A minibinder for an archaeal HTH bat-type domain-containing protein

The target is an HTH bat-type domain-containing protein from Archaea.

Target sequence: MHEVDGTTMRSATLLLRIPGNWIGELSAKCNASVRVLKCVPSNHTTGRSLLRIELPDNMAGHLLADQIKELGPDCHIDLTTIGPGKHVASVTNNACLICNALNEANCFLDSATSQPDGRVNWCVIAPRTNNISALVDRLKELGCEVEITSLRDQEDDGPLTFHQEKVLRTAYDMGYYDIPRTINLGDLSDKLGIARSTLNVILRRAEKRLVGQHIGRP

Starting binder sequence: SDDFDREKFFRFFIYKPLDGKWEADFHPLDGNQYSVEFEFKSDDVESLAREAVRVAAEKLAEVAAAQ

In silico complex, binder last:
């Protein structure tokens, strides 16, 4: 069975407390939500990331810059305000031991989101479970508190099956997910040539898979 | 190649709810989806995976014995 052979990749969620990490501290201090949008590791000594920073109460960009400066981050940060309480940061780190830990373990950071308690939630992808184990060991050696909260197979076709993707694309393009909706389930099932009940199951399964992947749940 | 590459399972999801025990959701080959709770207190990732597979296999054996 080809599907069985295609489930070799693993993903995990890790809750980290990184000593002196400005991202966790900013979240805890300012009630900021920090999410890594992109992360581009270059070598074991450098890394670049693009962050979205959102604050309650529409904090002005110069106040945010002051808060970050007060935290004393050991990296270069280029901050851009894109709206009330919404900011983007380009971060360059020349001596990133955390980036090095990912590279050494052959792990890839899929996403990172700050938590209100100052921890950071990492979603990592790796070819094998022992890669993730090595990452956890290395992060602990670097002084991090590390808690694994999930571990799973990664789908070889990504988050959706080919069939689920086709159905979802048609539903989306026809306005099933619009607010207000511009096509109902019955009309969509007629368009797709499948029974209404079958379409509902397909959509529910696809939606569950996407939601679960996003929140780190089955 | 690792604990998840068992001949019995093609999908496996292990997680810990905030106030709960660890839970393993798994799909046997050509079977239904099952869920089993288990206790786990080590911080070793490979041991976690092995324990989850172990309890999943016990669940399958229990289901088979009940047939």
């Amino acid at each position: 069975m080809h599907e069985v052979d295609g489930t070799t990749m693993r993903s995990a969620t890790l809750l980290l407390r990184i000593p002196g990490n400005w991202i966790g501290e900013l979240s805890a201090k300012c009630n900021a939500s920090v999410r890594v949008l992109k992360c581009v590791p270059s070598n074991h000594t450098t890394g670049r990331s693009l962050l979205r920073i959102e604050l309650p109460d529409n904090m002005a960009g110069h106040l945010l810059a002051d808060q970050i400066k007060e935290l004393g981050p050991d990296c270069h940060i280029d901050l851009t305000t894109i709206g009330p309480g919404k900011h983007v940061a380009s971060v360059t780190n020349n001596a990133c031991l955390i980036c090095n830990a990912l590279n050494e373990a052959n792990c890839f950071l899929d996403s990172a989101t700050s938590q209100p308690d100052g921890r950071v939630n990492w979603c990592v992808i790796a070819p094998r479970t022992n890669n993730i184990s090595a990452l956890v060991d290395r992060l602990k050696e670097l002084g991090c508190e590390v808690e694994i909260t999930s571990l799973r197979d990664q789908e070889d076709d990504g988050p959706l099956t080919f069939h689920q993707e086709k159905v979802l694309r048609t539903a989306y393009d026809m306005g099933y997910y619009d607010i207000p909706r511009t096509i109902n389930l019955g009309d969509l099932s007629d368009k797709l040539g499948i029974a209404r009940s079958t379409l509902n199951v397909i959509l529910r399964r696809a939606e569950k898979r996407l939601v679960g992947q996003h929140i780190g749940r089955p | 190649s690792d604990d998840f590459d068992r001949e019995k399972f093609f999908r496996f999801f292990i997680y810990k709810p905030l106030d709960g025990k660890w839970e393993a959701d798994f799909h046997p080959l050509d079977g239904n989806q099952y869920s089993v709770e288990f206790e786990f207190k080590s911080d070793d990732v490979e041991s976690l995976a092995r324990e989850a597979v172990r309890v999943a296999a016990e669940k399958l054996a229990e289901v088979a014995a009940a047939q």

All structures and binding effects described here come from computed predictions, not from measurements.

Trial 1 makes the mutation F13I in the binder's first strand, where F13 lies against target residues R152, R217 and P218. Predicted binding after F13I is about unchanged, and the starting design remains the incumbent, the best design so far. Isoleucine keeps the contacts with R152 and P218, while both it and binder Y15 lose touch with R217. The contacts with R217 therefore seem to contribute little.

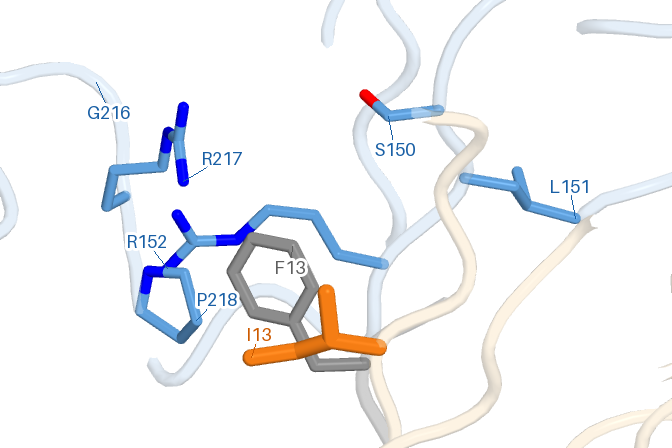
F13I near target R152, R217 and P218, with the old side chain in gray, the new one in orange and target residues in blue. In every panel, a dashed line is a polar contact in that particular model; the text goes by what most predictions agree on, which may be fewer bonds.

Trial 2, F13G, removes the side chain that meets target R152, R217 and P218 altogether. For F13G, computed binding is much higher, and this variant becomes the incumbent. Glycine only grazes target L151 and R152, and binder L48 loses its contact with target I148. The contacts do not explain the gain, though a bulky side chain here may hinder the strand from settling against the target.

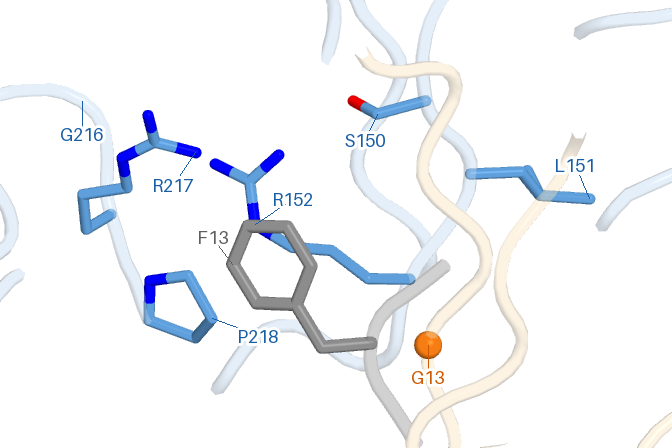
F13G with target L151, R152, R217 and P218.

Trial 3 adds a ring hydroxyl through F12Y. Binder F12, also in the first strand, uses its backbone to hydrogen-bond with target D153. Modelled affinity worsens sharply, and the mutation is dropped. Tyrosine keeps those bonds and rests against D153, but binder D3 loses its salt bridge to target R10 and its hydrogen bond to target T129, while binder F4 leaves target L151. The more polar ring probably unsettles the binder's N-terminal loop.

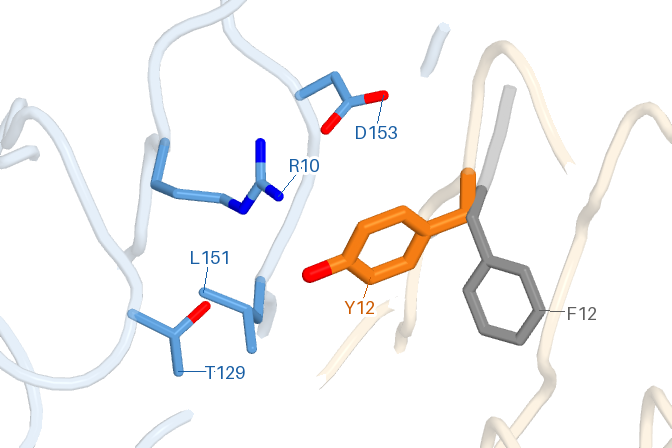
F12Y among target R10, T129, L151 and D153.

Trial 4 introduces F10P in the same strand, where binder F10 only brushes target D153. Binding after F10P is predicted to be reduced, so the incumbent stands. Proline makes the same marginal contact, and binder R6 gains packing and a hydrogen bond with target T8. The cost may lie in the backbone, since proline lacks an amide hydrogen and often fits poorly within a strand.

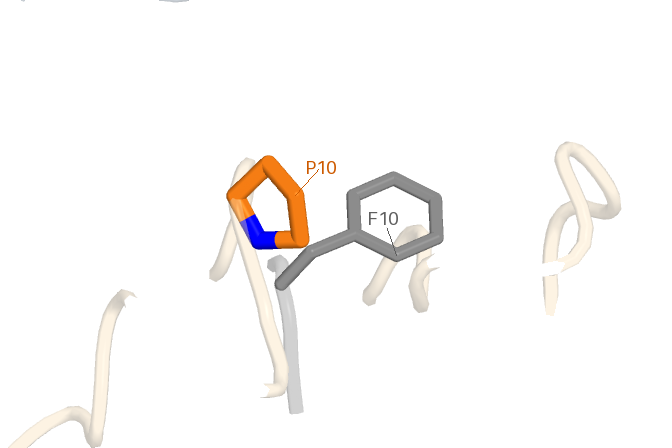
F10P, with no target residue close enough to be drawn.

Trial 5 tests P17L farther along the strand, at a proline with no stable target contact. For P17L, predicted binding is higher, and the mutation joins F13G in the incumbent. Leucine makes no lasting contact either, and the only new neighbors are binder R11 and target R205, whose like charges would hardly help. One plausible reading is that removing proline lets the strand adopt a more regular shape beside binder K16, which pairs with the backbone of target T149.

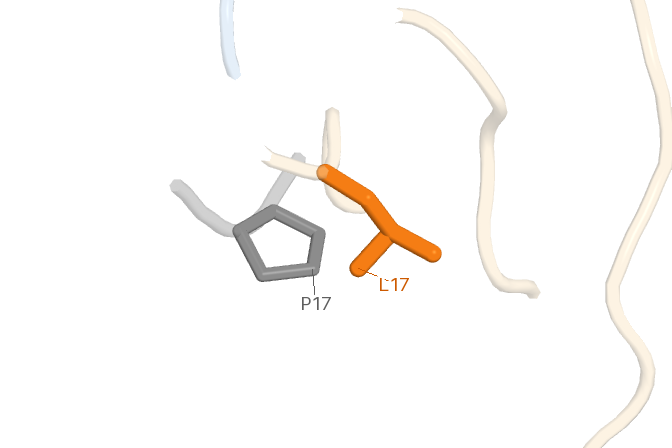
P17L, with no target residue within drawing range.

Trial 6 changes the binder's first residue with S1Y. The serine lies at the fringe of target R128. Expected affinity is roughly maintained, and the incumbent keeps serine. Tyrosine finds no consistent partner on the target, which suggests that a large ring offers little at this probably mobile chain end.

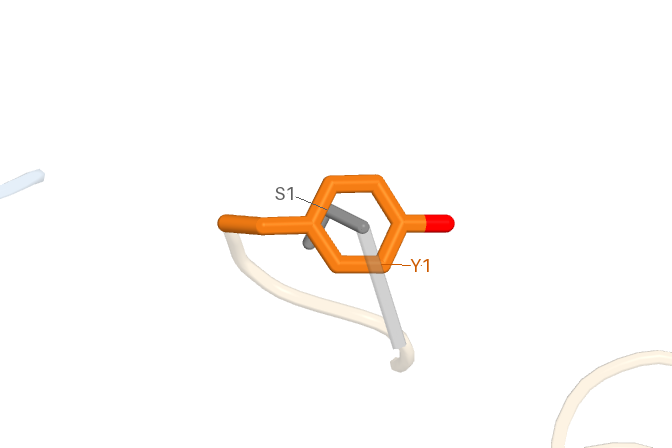
S1Y, with the old binder laid onto the new pose and no target residue near enough to draw.

Trial 7 applies L18G to a first-strand leucine that has no persistent contact with the target. Computed binding after L18G is improved, and the incumbent now carries F13G, P17L and L18G. Glycine also stays clear of the target, so the effect appears indirect. Its backbone freedom may ease the turn toward the second strand, though the contacts cannot establish this.

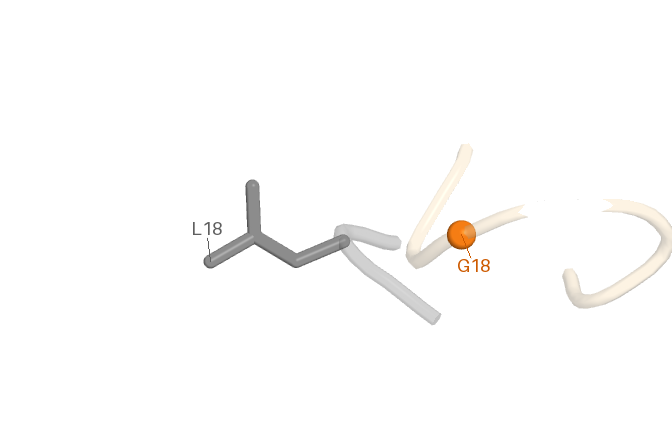
L18G, with the old binder superposed on the new pose and no target residue in range.

Trial 8 moves to the binder's helix with S47A, replacing a serine that does not steadily engage the target. For S47A, modelled binding is about steady, and the mutation is not retained. Alanine likewise has no target partner. Elsewhere, binder R11 and Y15 come to rest on target E155 and R209 respectively, and binder E23 forms a salt bridge with target R205, apparently without net benefit.

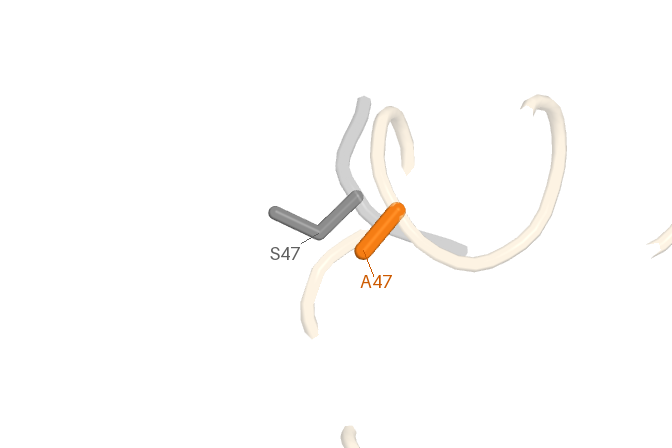
S47A, with no target residue near enough to appear.

Trial 9 makes F12T, exchanging the ring for a small, branched, polar side chain where the binder's backbone bonds to target D153. Predicted affinity falls steeply, and F12 stays. The backbone bonds survive, but binder F4 loses its packing against target R10, L151 and R152. As with tyrosine, the damage appears in the N-terminal loop, suggesting that the phenyl ring of F12 helps hold that loop in place.

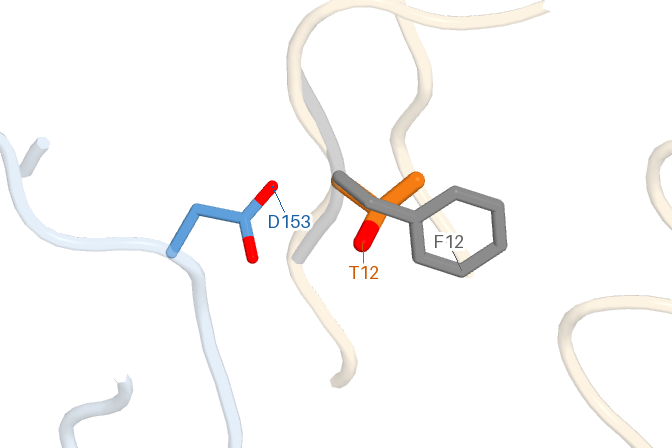
F12T beside target D153, with the old binder laid onto the new pose.

Trial 10, F12H, puts a smaller, polar ring at the same position opposite target D153. Binding after F12H is predicted to be greatly reduced, leaving the incumbent in place. Histidine keeps the backbone pairing, and it hydrogen-bonds to and lies against D153. Yet the binder shifts on the target, its D3 parts from target R10, and its F4 from target R152 and D153. Taken together, the replacements imply that the loop depends on both the shape and the nonpolar character of phenylalanine.

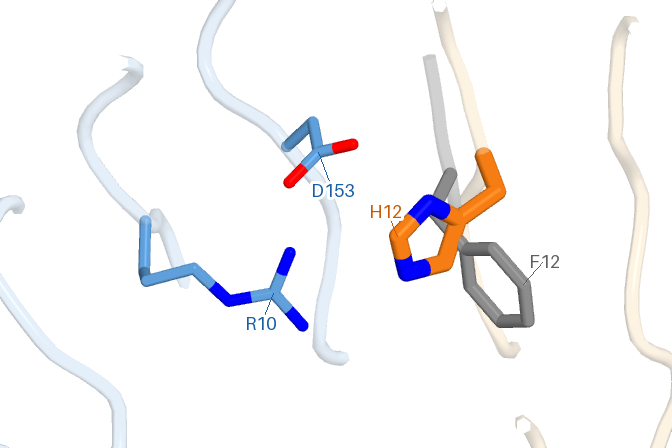
F12H near target R10 and D153, with the old binder overlaid on the new pose.

Trial 11 removes a charge from the helix with E46Q. Binder E46 rests against target N130 and S133. For E46Q, computed binding is essentially level, and the incumbent is kept. Glutamine preserves both contacts, so shape probably matters more than charge here. Binder Y15 gains contact with target R209 and binder E23 forms salt bridges to target R205 and R209, while binder D3 loses its hydrogen bond to target T129.

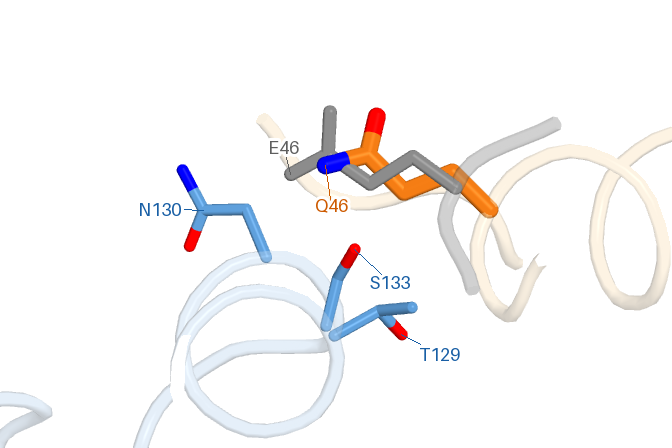
E46Q with target T129, N130 and S133.

Trial 12 lengthens a helix side chain through V45L. Binder V45 sits against target S133, V136 and I148. Modelled affinity worsens, and valine is retained. Leucine still meets I148 but trades S133 and V136 for target T129, I132 and L151. Although it reaches new neighbors, it seems to fit this largely nonpolar patch between the target's helix and strand less well than the compact valine.

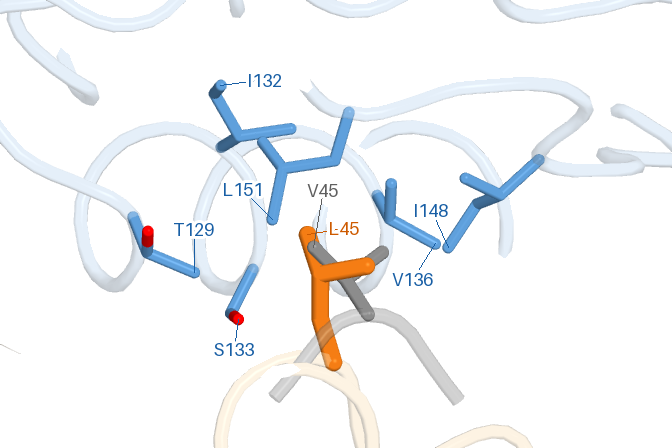
V45L among target T129, I132, S133, V136, I148 and L151.

Trial 13 tests R11H in the first strand, where binder R11 forms a salt bridge with target E155. Predicted binding after R11H is strongly reduced, and the mutation is set aside. Histidine loses the bridge and merely skims target D153. Being shorter and mostly uncharged at neutral pH, it probably lacks both the reach and the charge to pair with the glutamate.

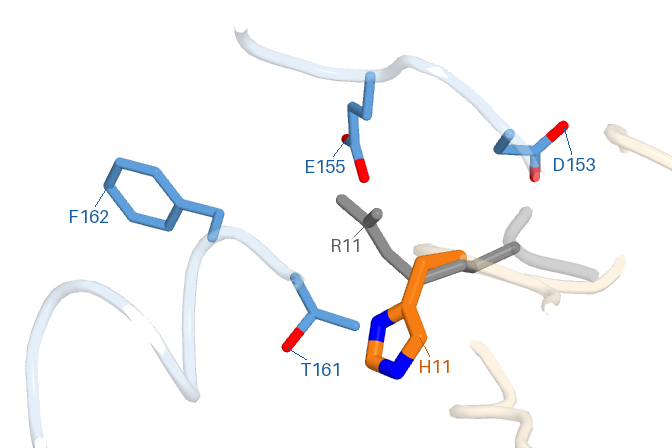
R11H near target D153, E155, T161 and F162.

Trial 14 introduces F4R in the N-terminal loop, where binder F4 nestles among target R10, L151, R152 and D153. For F4R, expected binding is far lower, and the incumbent holds. Arginine makes no stable contact, the binder changes position, and its D3 loses the links to target R10 and T129. A positive charge is presumably ill suited to a site bordered by arginines and a leucine, where a neutral ring can lie comfortably.

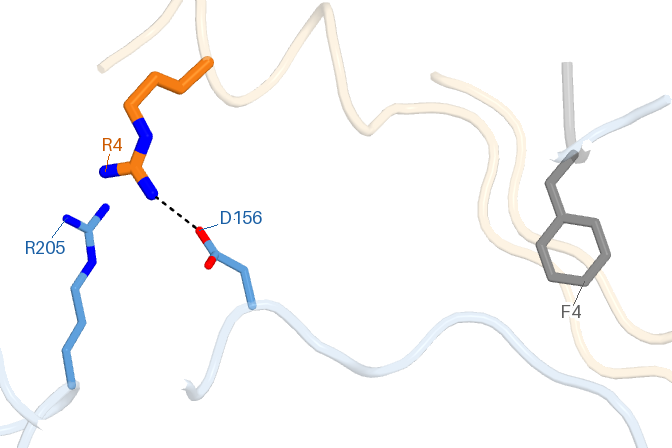
F4R with target D156 and R205, the old binder laid onto the new pose.

Trial 15 alters the neighboring residue with D3Y. Binder D3 makes a salt bridge with target R10 and a hydrogen bond with target T129. Computed affinity drops substantially, so aspartate stays. Tyrosine replaces neither interaction, and binder F4 slips away from target D153. The short, acidic side chain appears to fasten the loop and help seat the adjacent ring.

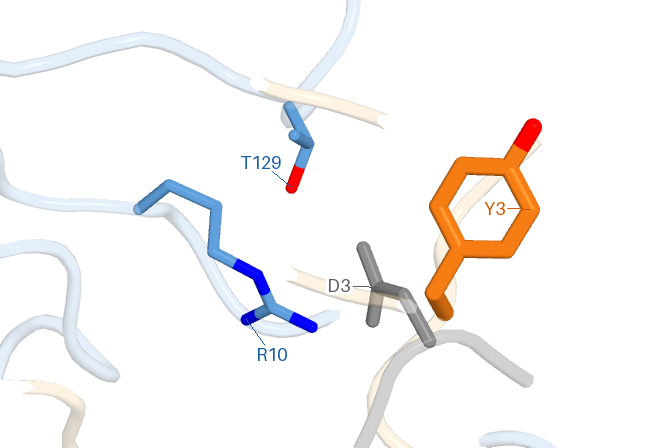
D3Y beside target R10 and T129.

Trial 16 makes A49G in the helix, where binder A49 lightly touches target T129 and L151. Modelled binding after A49G is reduced, and alanine is kept. Glycine retains only a faint contact with L151. Losing the methyl group may leave a small gap, and the flexibility of glycine may also destabilize the helix.

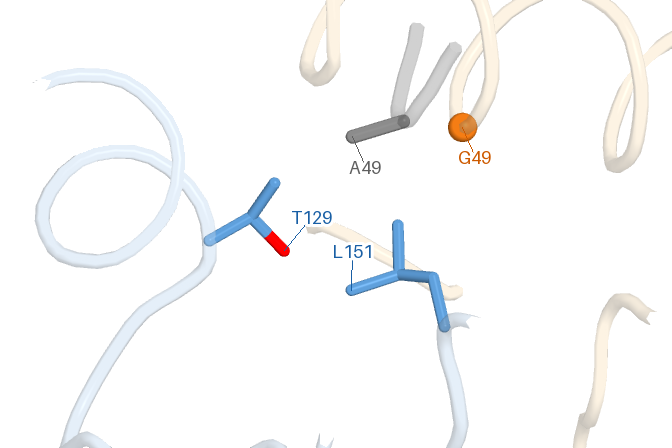
A49G with target T129 and L151.

Trial 17 places R6P in the N-terminal loop. Binder R6 forms a salt bridge with target D153 while lying near the like charge of target R10. For R6P, predicted binding is much lower, and the incumbent is unchanged. Proline just reaches target G6. The lost bridge, perhaps with strain in the loop backbone, likely outweighs any relief from repulsion.

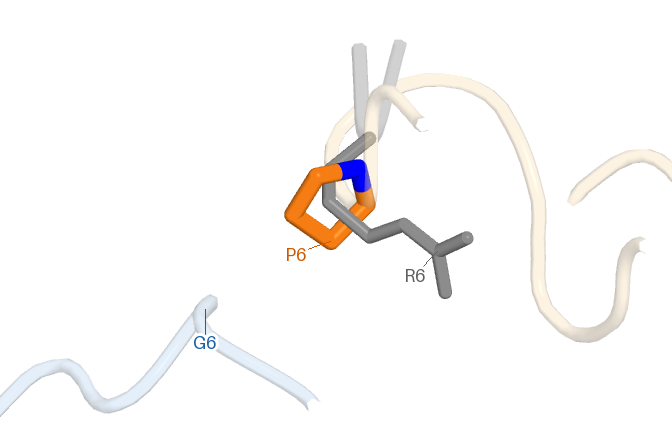
R6P near target G6, with the old binder superposed on the new pose.

The best design overall is that of trial 7, which carries F13G, P17L and L18G. It is predicted to bind far better than the starting design, and its interface is modelled with confidence.

Final binder sequence: SDDFDREKFFRFGIYKLGDGKWEADFHPLDGNQYSVEFEFKSDDVESLAREAVRVAAEKLAEVAAAQ

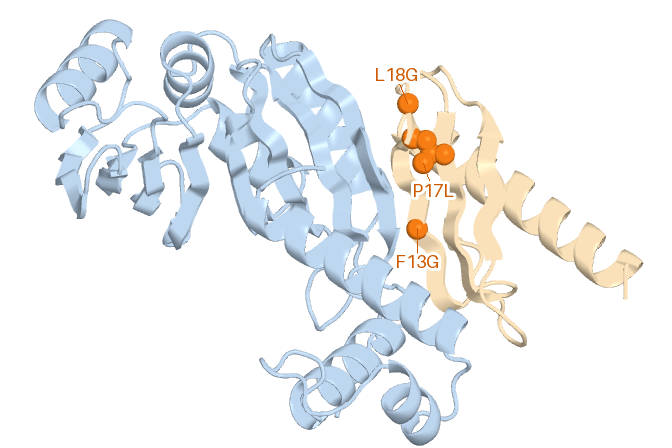
The whole final complex, with the target in pale blue, the binder in pale orange and side chains that differ from the start as orange spheres.

The predictions favor a binder that lays a strand along target residues 149 to 153, with the backbones of binder F12, I14 and K16 paired to target D153, L151 and T149 respectively. Along this strand they prefer glycine to phenylalanine or isoleucine at position 13, leucine to proline at 17, and glycine to leucine at 18, probably for reasons of backbone fit. They also favor phenylalanine at 12, apparently to support an N-terminal loop in which the ring of F4 lies among target R10, L151, R152 and D153.

Charged side chains flank this core: an acid at binder position 3 for target R10, and arginines at 6 and 11 for target D153 and E155. On the helix, the compact, nonpolar V45 and A49 are preferred, while positions 46 and 47 tolerate the mild changes tried. The model also places binder Y15 on target S150 and R152, binder W22 on target I148 and T149, and binder K16 and D43 in salt bridges with target E147 and K140, although no trial tests these. The predictions disfavor polar replacements at 12, arginine at 4, loss of the charged side chains at 3, 6 or 11, proline at 6 or 10, leucine at 45 and glycine at 49.